# Designing an antibody against the S4 domain of tyrosine--tRNA ligase

The target is the S4 RNA-binding domain of tyrosine--tRNA ligase from Gluconobacter oxydans.

Target sequence: LPAFRVFQEAGLAASGGEARRLIRGGGGRVNDVVVSDENQTFTLDDLRDGVLKVSYGKKKHILLRPV

Starting Fv, with heavy (HC) and light (LC) chains each numbered sequentially: VH: QVQLPESGPRLVKPSETLSLTCSVSGESISNGFYAWTWIRQHPGKGLEWIGNIDYKGTTKYSPSLKTRLTISIDTSKNQFYLRLNSATAADTAVYYCARQVNYELEIGFIIRYIDVWGQGTTVTVSS VL: DIVMTQSPLSLPVTPGEPASISCRSSQSLLQSGGKSNLDWYLQKPGQSPQLLIYLVSFRASGVPDRFSGSGSGTYFTLKISRVEAEDVGVYYCMQGTKSPFTFGQGTKVEIK

Predicted structure:
Amino acid sequence: LPAFRVFQEAGLAASGGEARRLIRGGGGRVNDVVVSDENQTFTLDDLRDGVLKVSYGKKKHILLRPV
Amino acid sequence: QVQLPESGPRLVKPSETLSLTCSVSGESISNGFYAWTWIRQHPGKGLEWIGNIDYKGTTKYSPSLKTRLTISIDTSKNQFYLRLNSATAADTAVYYCARQVNYELEIGFIIRYIDVWGQGTTVTVSS
Amino acid sequence: DIVMTQSPLSLPVTPGEPASISCRSSQSLLQSGGKSNLDWYLQKPGQSPQLLIYLVSFRASGVPDRFSGSGSGTYFTLKISRVEAEDVGVYYCMQGTKSPFTFGQGTKVEIK
Repeated sequence: LPAFRVFQEAGLAASGGEARRLIRGGGGRVNDVVVSDENQTFTLDDLRDGVLKVSYGKKKHILLRPV
Repeated sequence: QVQLPESGPRLVKPSETLSLTCSVSGESISNGFYAWTWIRQHPGKGLEWIGNIDYKGTTKYSPSLKTRLTISIDTSKNQFYLRLNSATAADTAVYYCARQVNYELEIGFIIRYIDVWGQGTTVTVSS
Repeated sequence: DIVMTQSPLSLPVTPGEPASISCRSSQSLLQSGGKSNLDWYLQKPGQSPQLLIYLVSFRASGVPDRFSGSGSGTYFTLKISRVEAEDVGVYYCMQGTKSPFTFGQGTKVEIK
């Protein structure tokens, strides 16, 4: 599950292209750590308290969890 | 790149069990953001979702097949399986395994779509 | 079960012209947050299905922008702005909202 897809699906970017640019520009975080590779993948090892926190800037975040 | 080859007997006799294996390569089947899915396509017909399983072993089954159907997972072998008991000619189809993106986005909304398909394997149920 | 109904079931096309396929669900696919698990798959002749559009309108990796999806609730549309010969095959919509997950019957697109 690549980072650019997660940011787009979470509604933090309007398109895949916008999501890729957001990530390359350092505007996105996962678990409060900047993501610089838009193709970075996430697994269960990335969960904190059962969730993955995906952020844009200081104000927007979305929590994702395995179903 | 993720690949999902299907394998198993191509000919099954009526009343016997149809058994297939999906071998996942290119990633771990234990990834909790996916459900591992079986889909079939009868000759000249459309697609039919059969069921899926997640890394914890939780299954969902099509109600029309539920009484004969078992889907299982072996995370140490990176494989998941289809067993369909009491096969009949109506079970003749191409069987696909597939990877289904499956995660909750905020409470109350599930993101769900199939992003990778296997090549398919034809199973014929005949005397 | 949610029944997915596609129209048309057969769509002969001329390359360079637009095409449109509709998909109707027997129940609303709208979830909280305003999103719907409605996808489009293309099965080219002799191949496995491949993801084309997901979540109503998101193009899968490598899918040209001549493909677009739209819709809400119970009615959804896939459009091809200018059909190319490589676009032939059977198109399926699928809902992922309520188990059992279900496909439309398929729309066969072919060059006339």

Every structure and effect described here is a computational prediction, and none has been measured.

## CDR-H3 and the second CDRs

HC Leu105 packs against target Ala10, Ile62 and Leu64. What happens on mutating leucine 105 to asparagine?

Result: The design ranks worse, and the starting sequence remains the parent. No reliable pose emerges, probably because a polar amide suits this hydrophobic patch poorly.

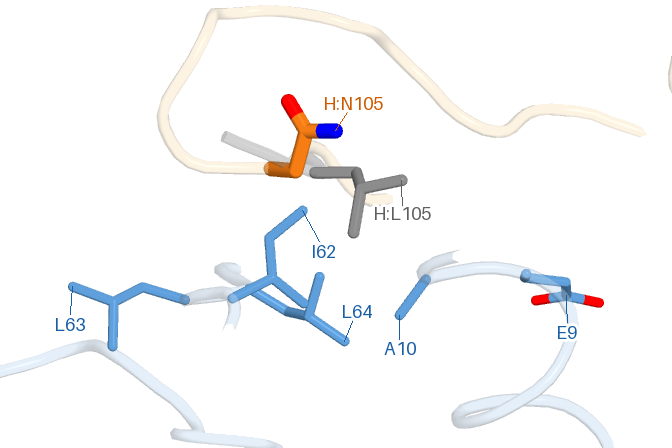
HC leucine 105 to asparagine near target Ala10, Ile62 and Leu64, with the old side chain gray, the new one orange and target residues blue. Each close-up shows one of several predicted models, with close polar atoms joined by dashes; the discussion ignores those that don't recur across predictions.

HC Lys56 grazes target Val67, while LC Arg59 has no stable contact. How do HC lysine 56 to arginine and LC arginine 59 to glutamine fare together?

Result: The modelled interface improves, and this becomes the parent sequence. HC Arg56 hydrogen-bonds to the target Val67 backbone, while LC Gln59 makes no lasting contact. Arginine's longer reach may help, though neither mutation is tested alone.

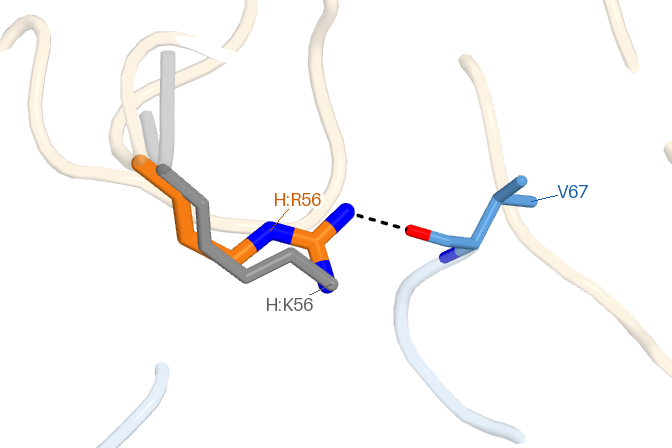
HC lysine 56 to arginine beside target Val67.

HC Ile111 brushes target Glu9, and LC Phe58 rests on target Gln8 and Glu9. What follows from HC isoleucine 111 to lysine with LC phenylalanine 58 to glutamine?

Result: The design ranks far worse and has no dependable pose. Lysine might seem a natural partner for glutamate, but the nonpolar surface lost at both positions may matter more.

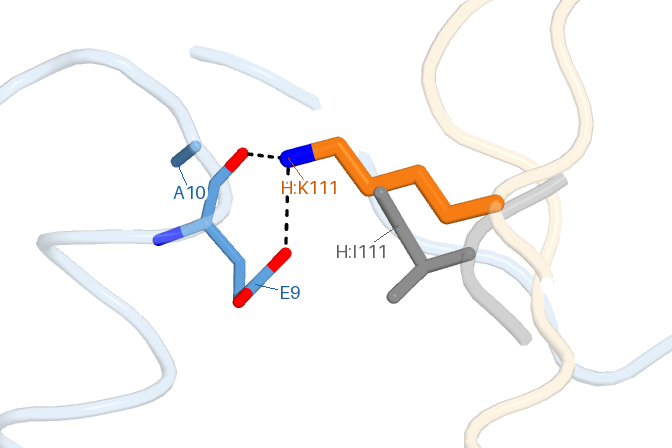
HC isoleucine 111 to lysine near target Glu9 and Ala10.

## Around the target's Leu1 and Leu64

HC Tyr103 packs on target Leu1 and Leu64 and hydrogen-bonds to Glu9. HC Glu104 lies against target Arg65, bonded backbone to backbone. What about HC tyrosine 103 to leucine plus glutamate 104 to glutamine?

Result: The design is predicted to bind far worse. HC Gln104 preserves the contacts with target Arg65, but HC Leu103 keeps only Leu64, and LC Phe58 stops packing on Glu9. This suggests that losing the tyrosine is the larger cost.

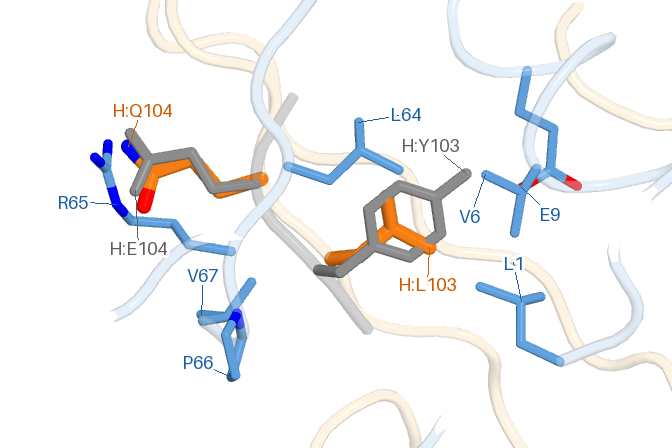
HC tyrosine 103 to leucine and glutamate 104 to glutamine, with target Leu1, Glu9, Leu64 and Arg65.

HC Val101 only skims target Leu1. What does valine 101 to alanine do?

Result: The modelled interface deteriorates. Alanine makes no stable target contact, so valine's extra bulk probably fills useful space or supports the loop.

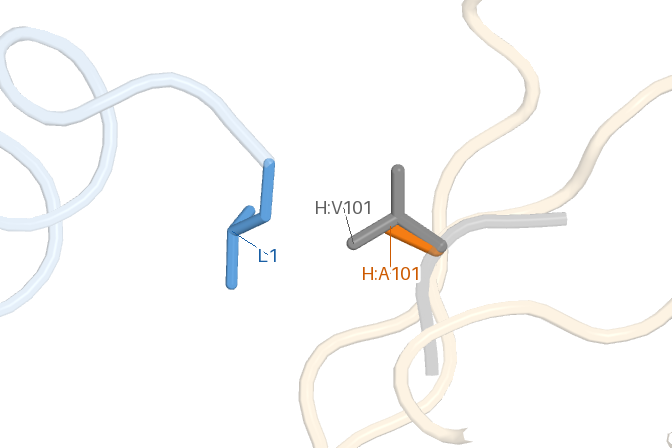
HC valine 101 to alanine beside target Leu1.

HC Tyr103 and LC Phe58 both contact target Glu9. How does HC tyrosine 103 to leucine perform with LC phenylalanine 58 to leucine?

Result: It ranks worse. HC Leu103 makes only glancing contacts, and LC Leu58 has no stable ones. HC Asn31 and Phe33 also lose target Phe42, and HC Tyr34 stops packing on Leu1. The two aromatic rings may help seat the wider interface.

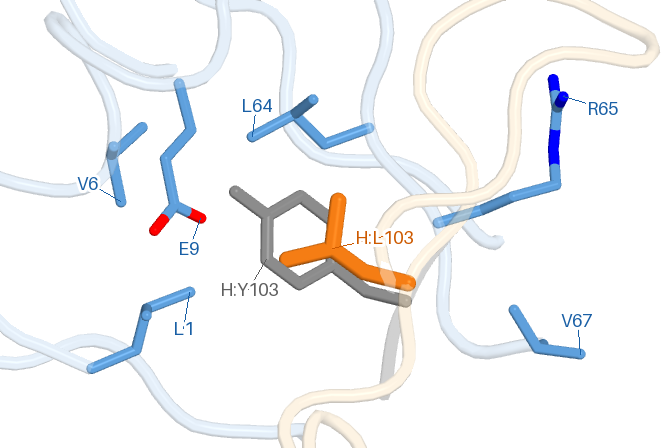
HC tyrosine 103 to leucine near target Leu1, Glu9 and Leu64.

HC Phe33 sits against target Leu1, Phe42, Thr43 and Pro66. What comes of phenylalanine 33 to tryptophan?

Result: The ranking is about the same, so the parent sequence stays. The larger ring reaches target Leu47, Leu52, Leu64 and Arg65 and hydrogen-bonds to the Phe42 backbone. However, HC Asn31 loses its bond to that backbone, and HC Asn102 and Glu104 lose packing. Gains and losses appear to cancel.

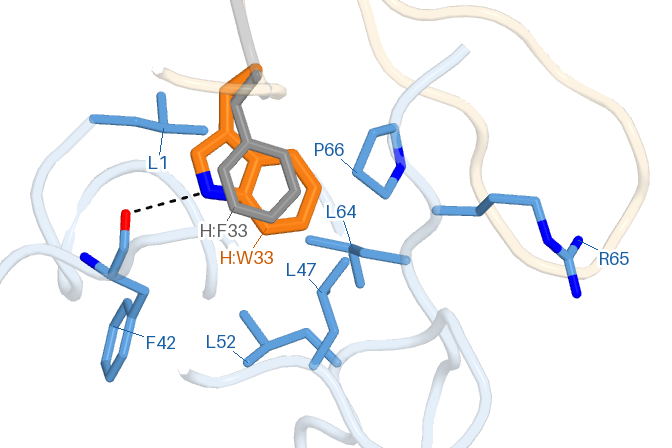
HC phenylalanine 33 to tryptophan among target Leu1, Phe42, Leu47, Leu52 and Pro66.

## The rim of the interface

HC Ile111 lightly touches target Glu9, as LC Ser61 does target Phe4 and Arg5. What is the effect of HC isoleucine 111 to arginine with LC serine 61 to glutamate?

Result: This design is predicted to bind worse. LC Glu61 forms a salt bridge with target Arg20, but HC Arg111 still only brushes Glu9. HC Tyr103 and LC Leu55 gain packing on that glutamate, while LC Tyr54 loses its hydrogen bond to it. The new salt bridge may not repay this rearrangement.

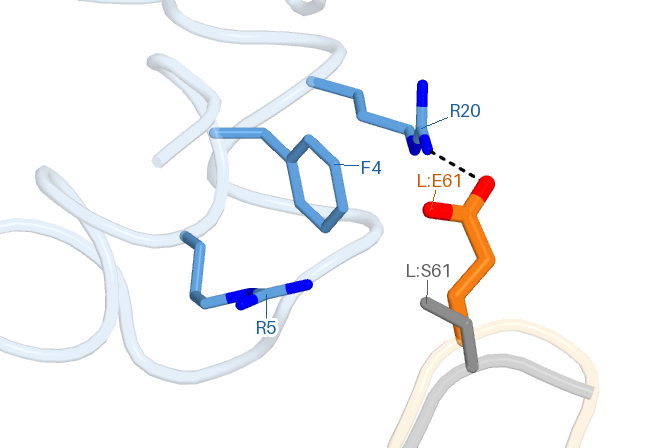
LC serine 61 to glutamate with target Phe4, Arg5 and Arg20.

Neither HC Phe109 nor LC Lys98 contacts the target consistently. What happens with HC phenylalanine 109 to aspartate and LC lysine 98 to histidine?

Result: The design ranks far better and becomes the parent sequence. Neither new residue engages the target. Elsewhere, HC Phe33 gains packing on target Leu64 and HC Glu106 on Leu63, while HC Tyr34 loses packing on Leu1. These shifts hardly explain so large a gain, which may arise indirectly from loop shape or charge.

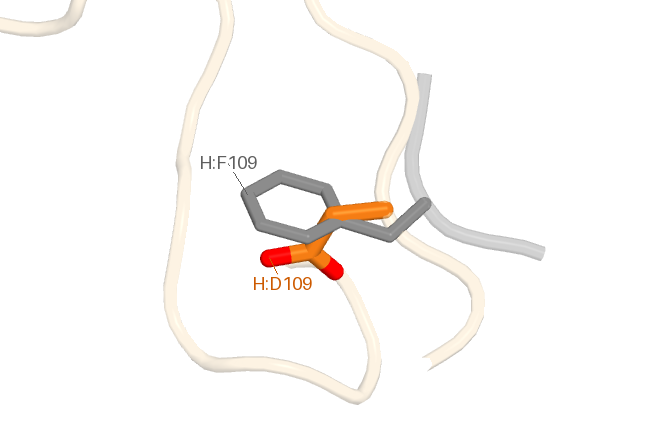
HC phenylalanine 109 to aspartate, with no target residue close enough to draw.

## The aromatic side chains

HC Tyr103 spans target Leu1, Leu64 and Glu9, and LC Phe58 covers target Gln8 and Glu9. What about HC tyrosine 103 to phenylalanine with LC phenylalanine 58 to leucine?

Result: The modelled interface deteriorates sharply. HC Phe103 still packs on both target leucines but has no hydroxyl for Glu9, and LC Leu58 retains only Gln8. The weakened hold on target Glu9 is a likely cause.

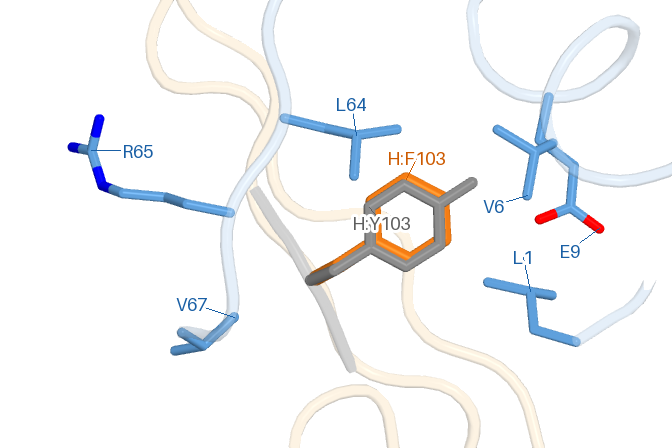
HC tyrosine 103 to phenylalanine near target Leu1, Glu9 and Leu64.

HC Gly32 skirts target Leu44 and Pro66, while HC Tyr113 packs on and hydrogen-bonds to target Glu9. How do HC glycine 32 to aspartate and tyrosine 113 to phenylalanine fare?

Result: Far worse is the ranking, with no trustworthy pose. Placing a charge beside nonpolar residues could be responsible, as could removing a hydrogen-bond donor to target Glu9.

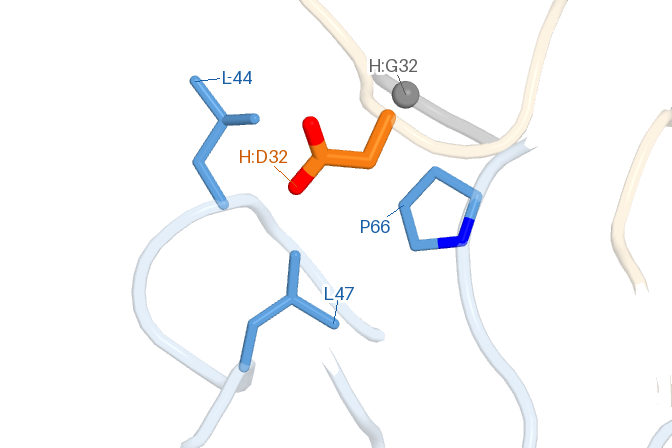
HC glycine 32 to aspartate near target Leu44, Leu47 and Pro66.

HC Tyr34 hydrogen-bonds to the target Leu1 backbone, and HC Tyr113 to target Glu9. What follows from HC tyrosine 34 to tryptophan with tyrosine 113 to aspartate?

Result: The design is predicted to bind far worse. HC Trp34 packs on target Leu1 without the hydrogen bond, and HC Asp113 trades Glu9 for a salt bridge with Arg5. HC Phe33 and Val101 gain packing, but HC Leu105 and Glu106 lose some, and LC Lys35 loses its bond to the target Glu9 backbone. The new contacts apparently cannot replace those the tyrosines support.

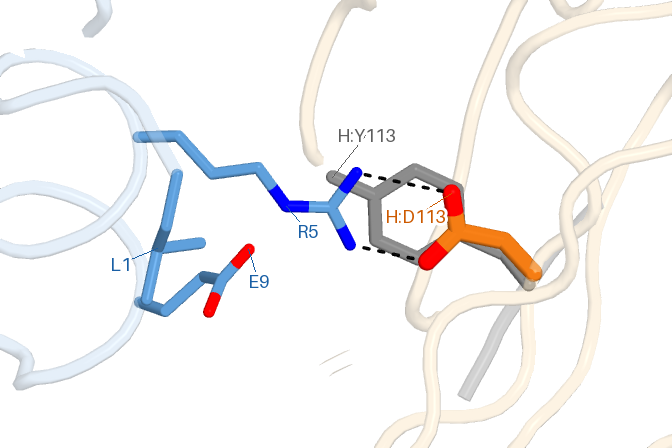
HC tyrosine 113 to aspartate with target Leu1, Arg5 and Glu9.

HC Phe33 and Tyr103 share target Leu1 and Leu64, and the tyrosine also bonds to Glu9. What do HC phenylalanine 33 to isoleucine and tyrosine 103 to tryptophan do?

Result: The design ranks far worse, and its pose is too uncertain to read. Isoleucine may underfill one site, or tryptophan may crowd the other while lacking tyrosine's hydroxyl.

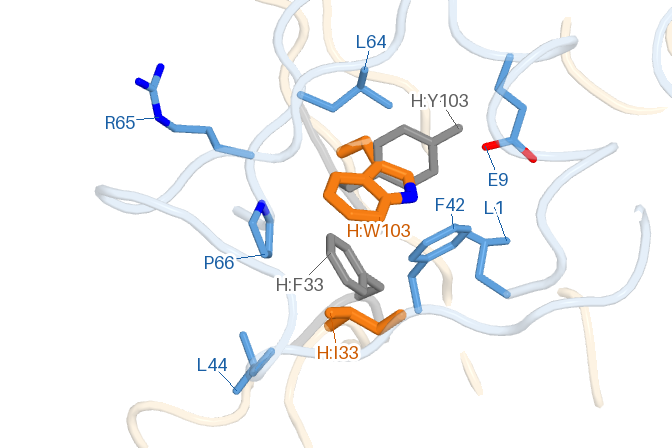
HC phenylalanine 33 to isoleucine and tyrosine 103 to tryptophan near target Leu1, Glu9, Phe42 and Leu64.

## Along the target's C-terminal strand

HC Glu104 pairs its backbone with that of target Arg65, and HC Ile107 has no regular contact. What comes of HC glutamate 104 to histidine with isoleucine 107 to phenylalanine?

Result: Predicted binding is essentially unchanged, and the parent sequence stays. HC His104 keeps the backbone bond and packs on target Arg65 and Val67, while HC Ile110 loses Val67. HC Phe107 finds no lasting partner. Backbone pairing probably explains the tolerance at position 104.

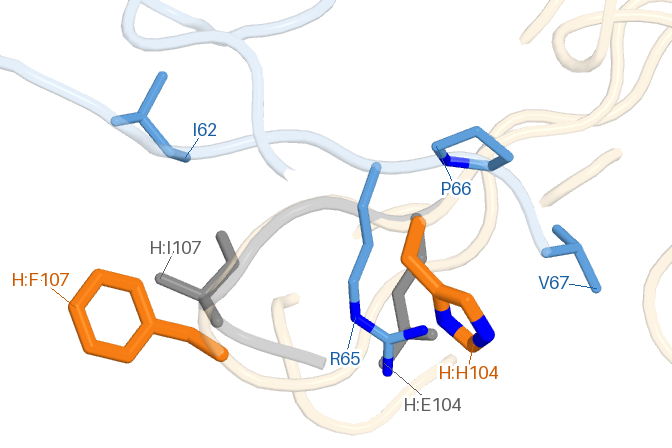
HC glutamate 104 to histidine and isoleucine 107 to phenylalanine near target Ile62, Arg65 and Val67.

HC Asp54 just reaches target Val67, while HC Tyr103 links target Leu1, Leu64 and Glu9. How does HC aspartate 54 to tyrosine combine with tyrosine 103 to phenylalanine?

Result: The modelled interface deteriorates greatly. HC Tyr54 packs on target Val67, but HC Arg56 loses its bond there and HC Phe33 loses Leu64. HC Phe103 again cannot bond to target Glu9. Every design replacing HC Tyr103 ranks lower, which implicates that residue, although each carries a second mutation.

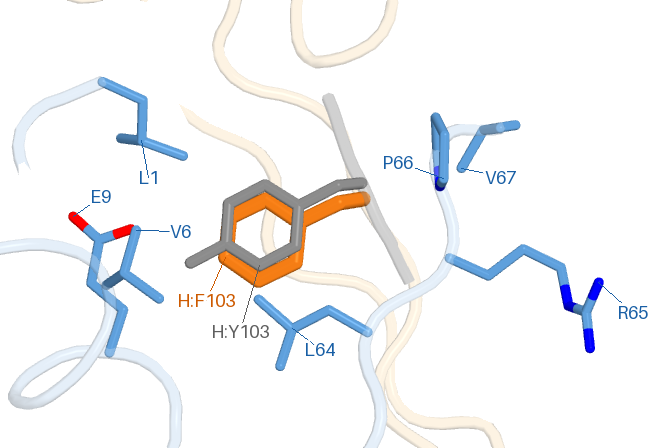
HC tyrosine 103 to phenylalanine with target Leu1, Glu9, Leu64 and Val67.

HC Ile107 has no persistent contact with the target. What does isoleucine 107 to threonine do?

Result: The design is predicted to bind better and becomes the parent sequence. Threonine only grazes target Ile62, too little to explain the gain. A smaller, polar residue may simply suit this part of the loop.

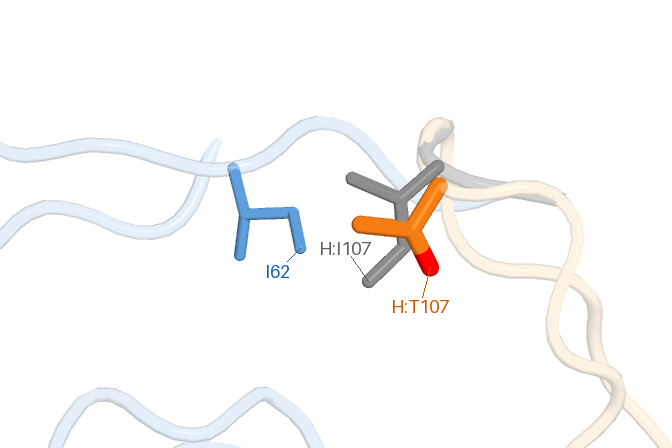
HC isoleucine 107 to threonine beside target Ile62.

## The whole interface

The best design ranks far better than the start and has a confidently predicted interface. It carries HC Arg56, Thr107 and Asp109, with LC Gln59 and His98.

Final sequence: VH: QVQLPESGPRLVKPSETLSLTCSVSGESISNGFYAWTWIRQHPGKGLEWIGNIDYRGTTKYSPSLKTRLTISIDTSKNQFYLRLNSATAADTAVYYCARQVNYELETGDIIRYIDVWGQGTTVTVSS VL: DIVMTQSPLSLPVTPGEPASISCRSSQSLLQSGGKSNLDWYLQKPGQSPQLLIYLVSFQASGVPDRFSGSGSGTYFTLKISRVEAEDVGVYYCMQGTHSPFTFGQGTKVEIK

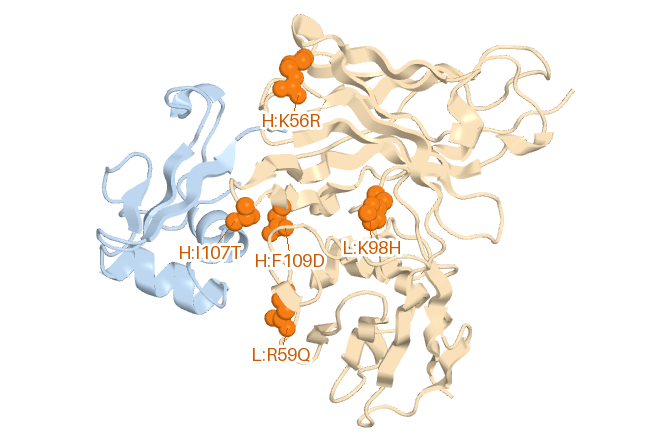
The final complex, with the target pale blue, the binder pale orange and side chains that differ from the start as orange spheres.

The predictions favor surrounding target Glu9 with hydroxyls from HC Tyr103, HC Tyr113 and LC Tyr54, with the LC Phe58 ring packed alongside. They favor a hydrophobic HC Leu105 against target Ala10, Ile62 and Leu64, and valine over alanine at HC 101. A large aromatic at HC 33, either phenylalanine or tryptophan, suits the surface around target Leu1 and Pro66.

HC Glu104 and Glu106 pair through their backbones with target Arg65 and Leu63, and position 104 tolerates histidine. HC Tyr34 and Arg56 bond to the backbone at the target's two ends. The modelled gains come from peripheral positions, including small polar residues at HC 107 and 109, though only threonine 107 is tested alone.

The predictions argue against a polar residue at HC 105, replacing the aromatics around target Glu9, and trading hydrogen bonds to that glutamate for salt bridges elsewhere. Positive charge at HC 111 also appears unfavorable, though it is tried only alongside other mutations.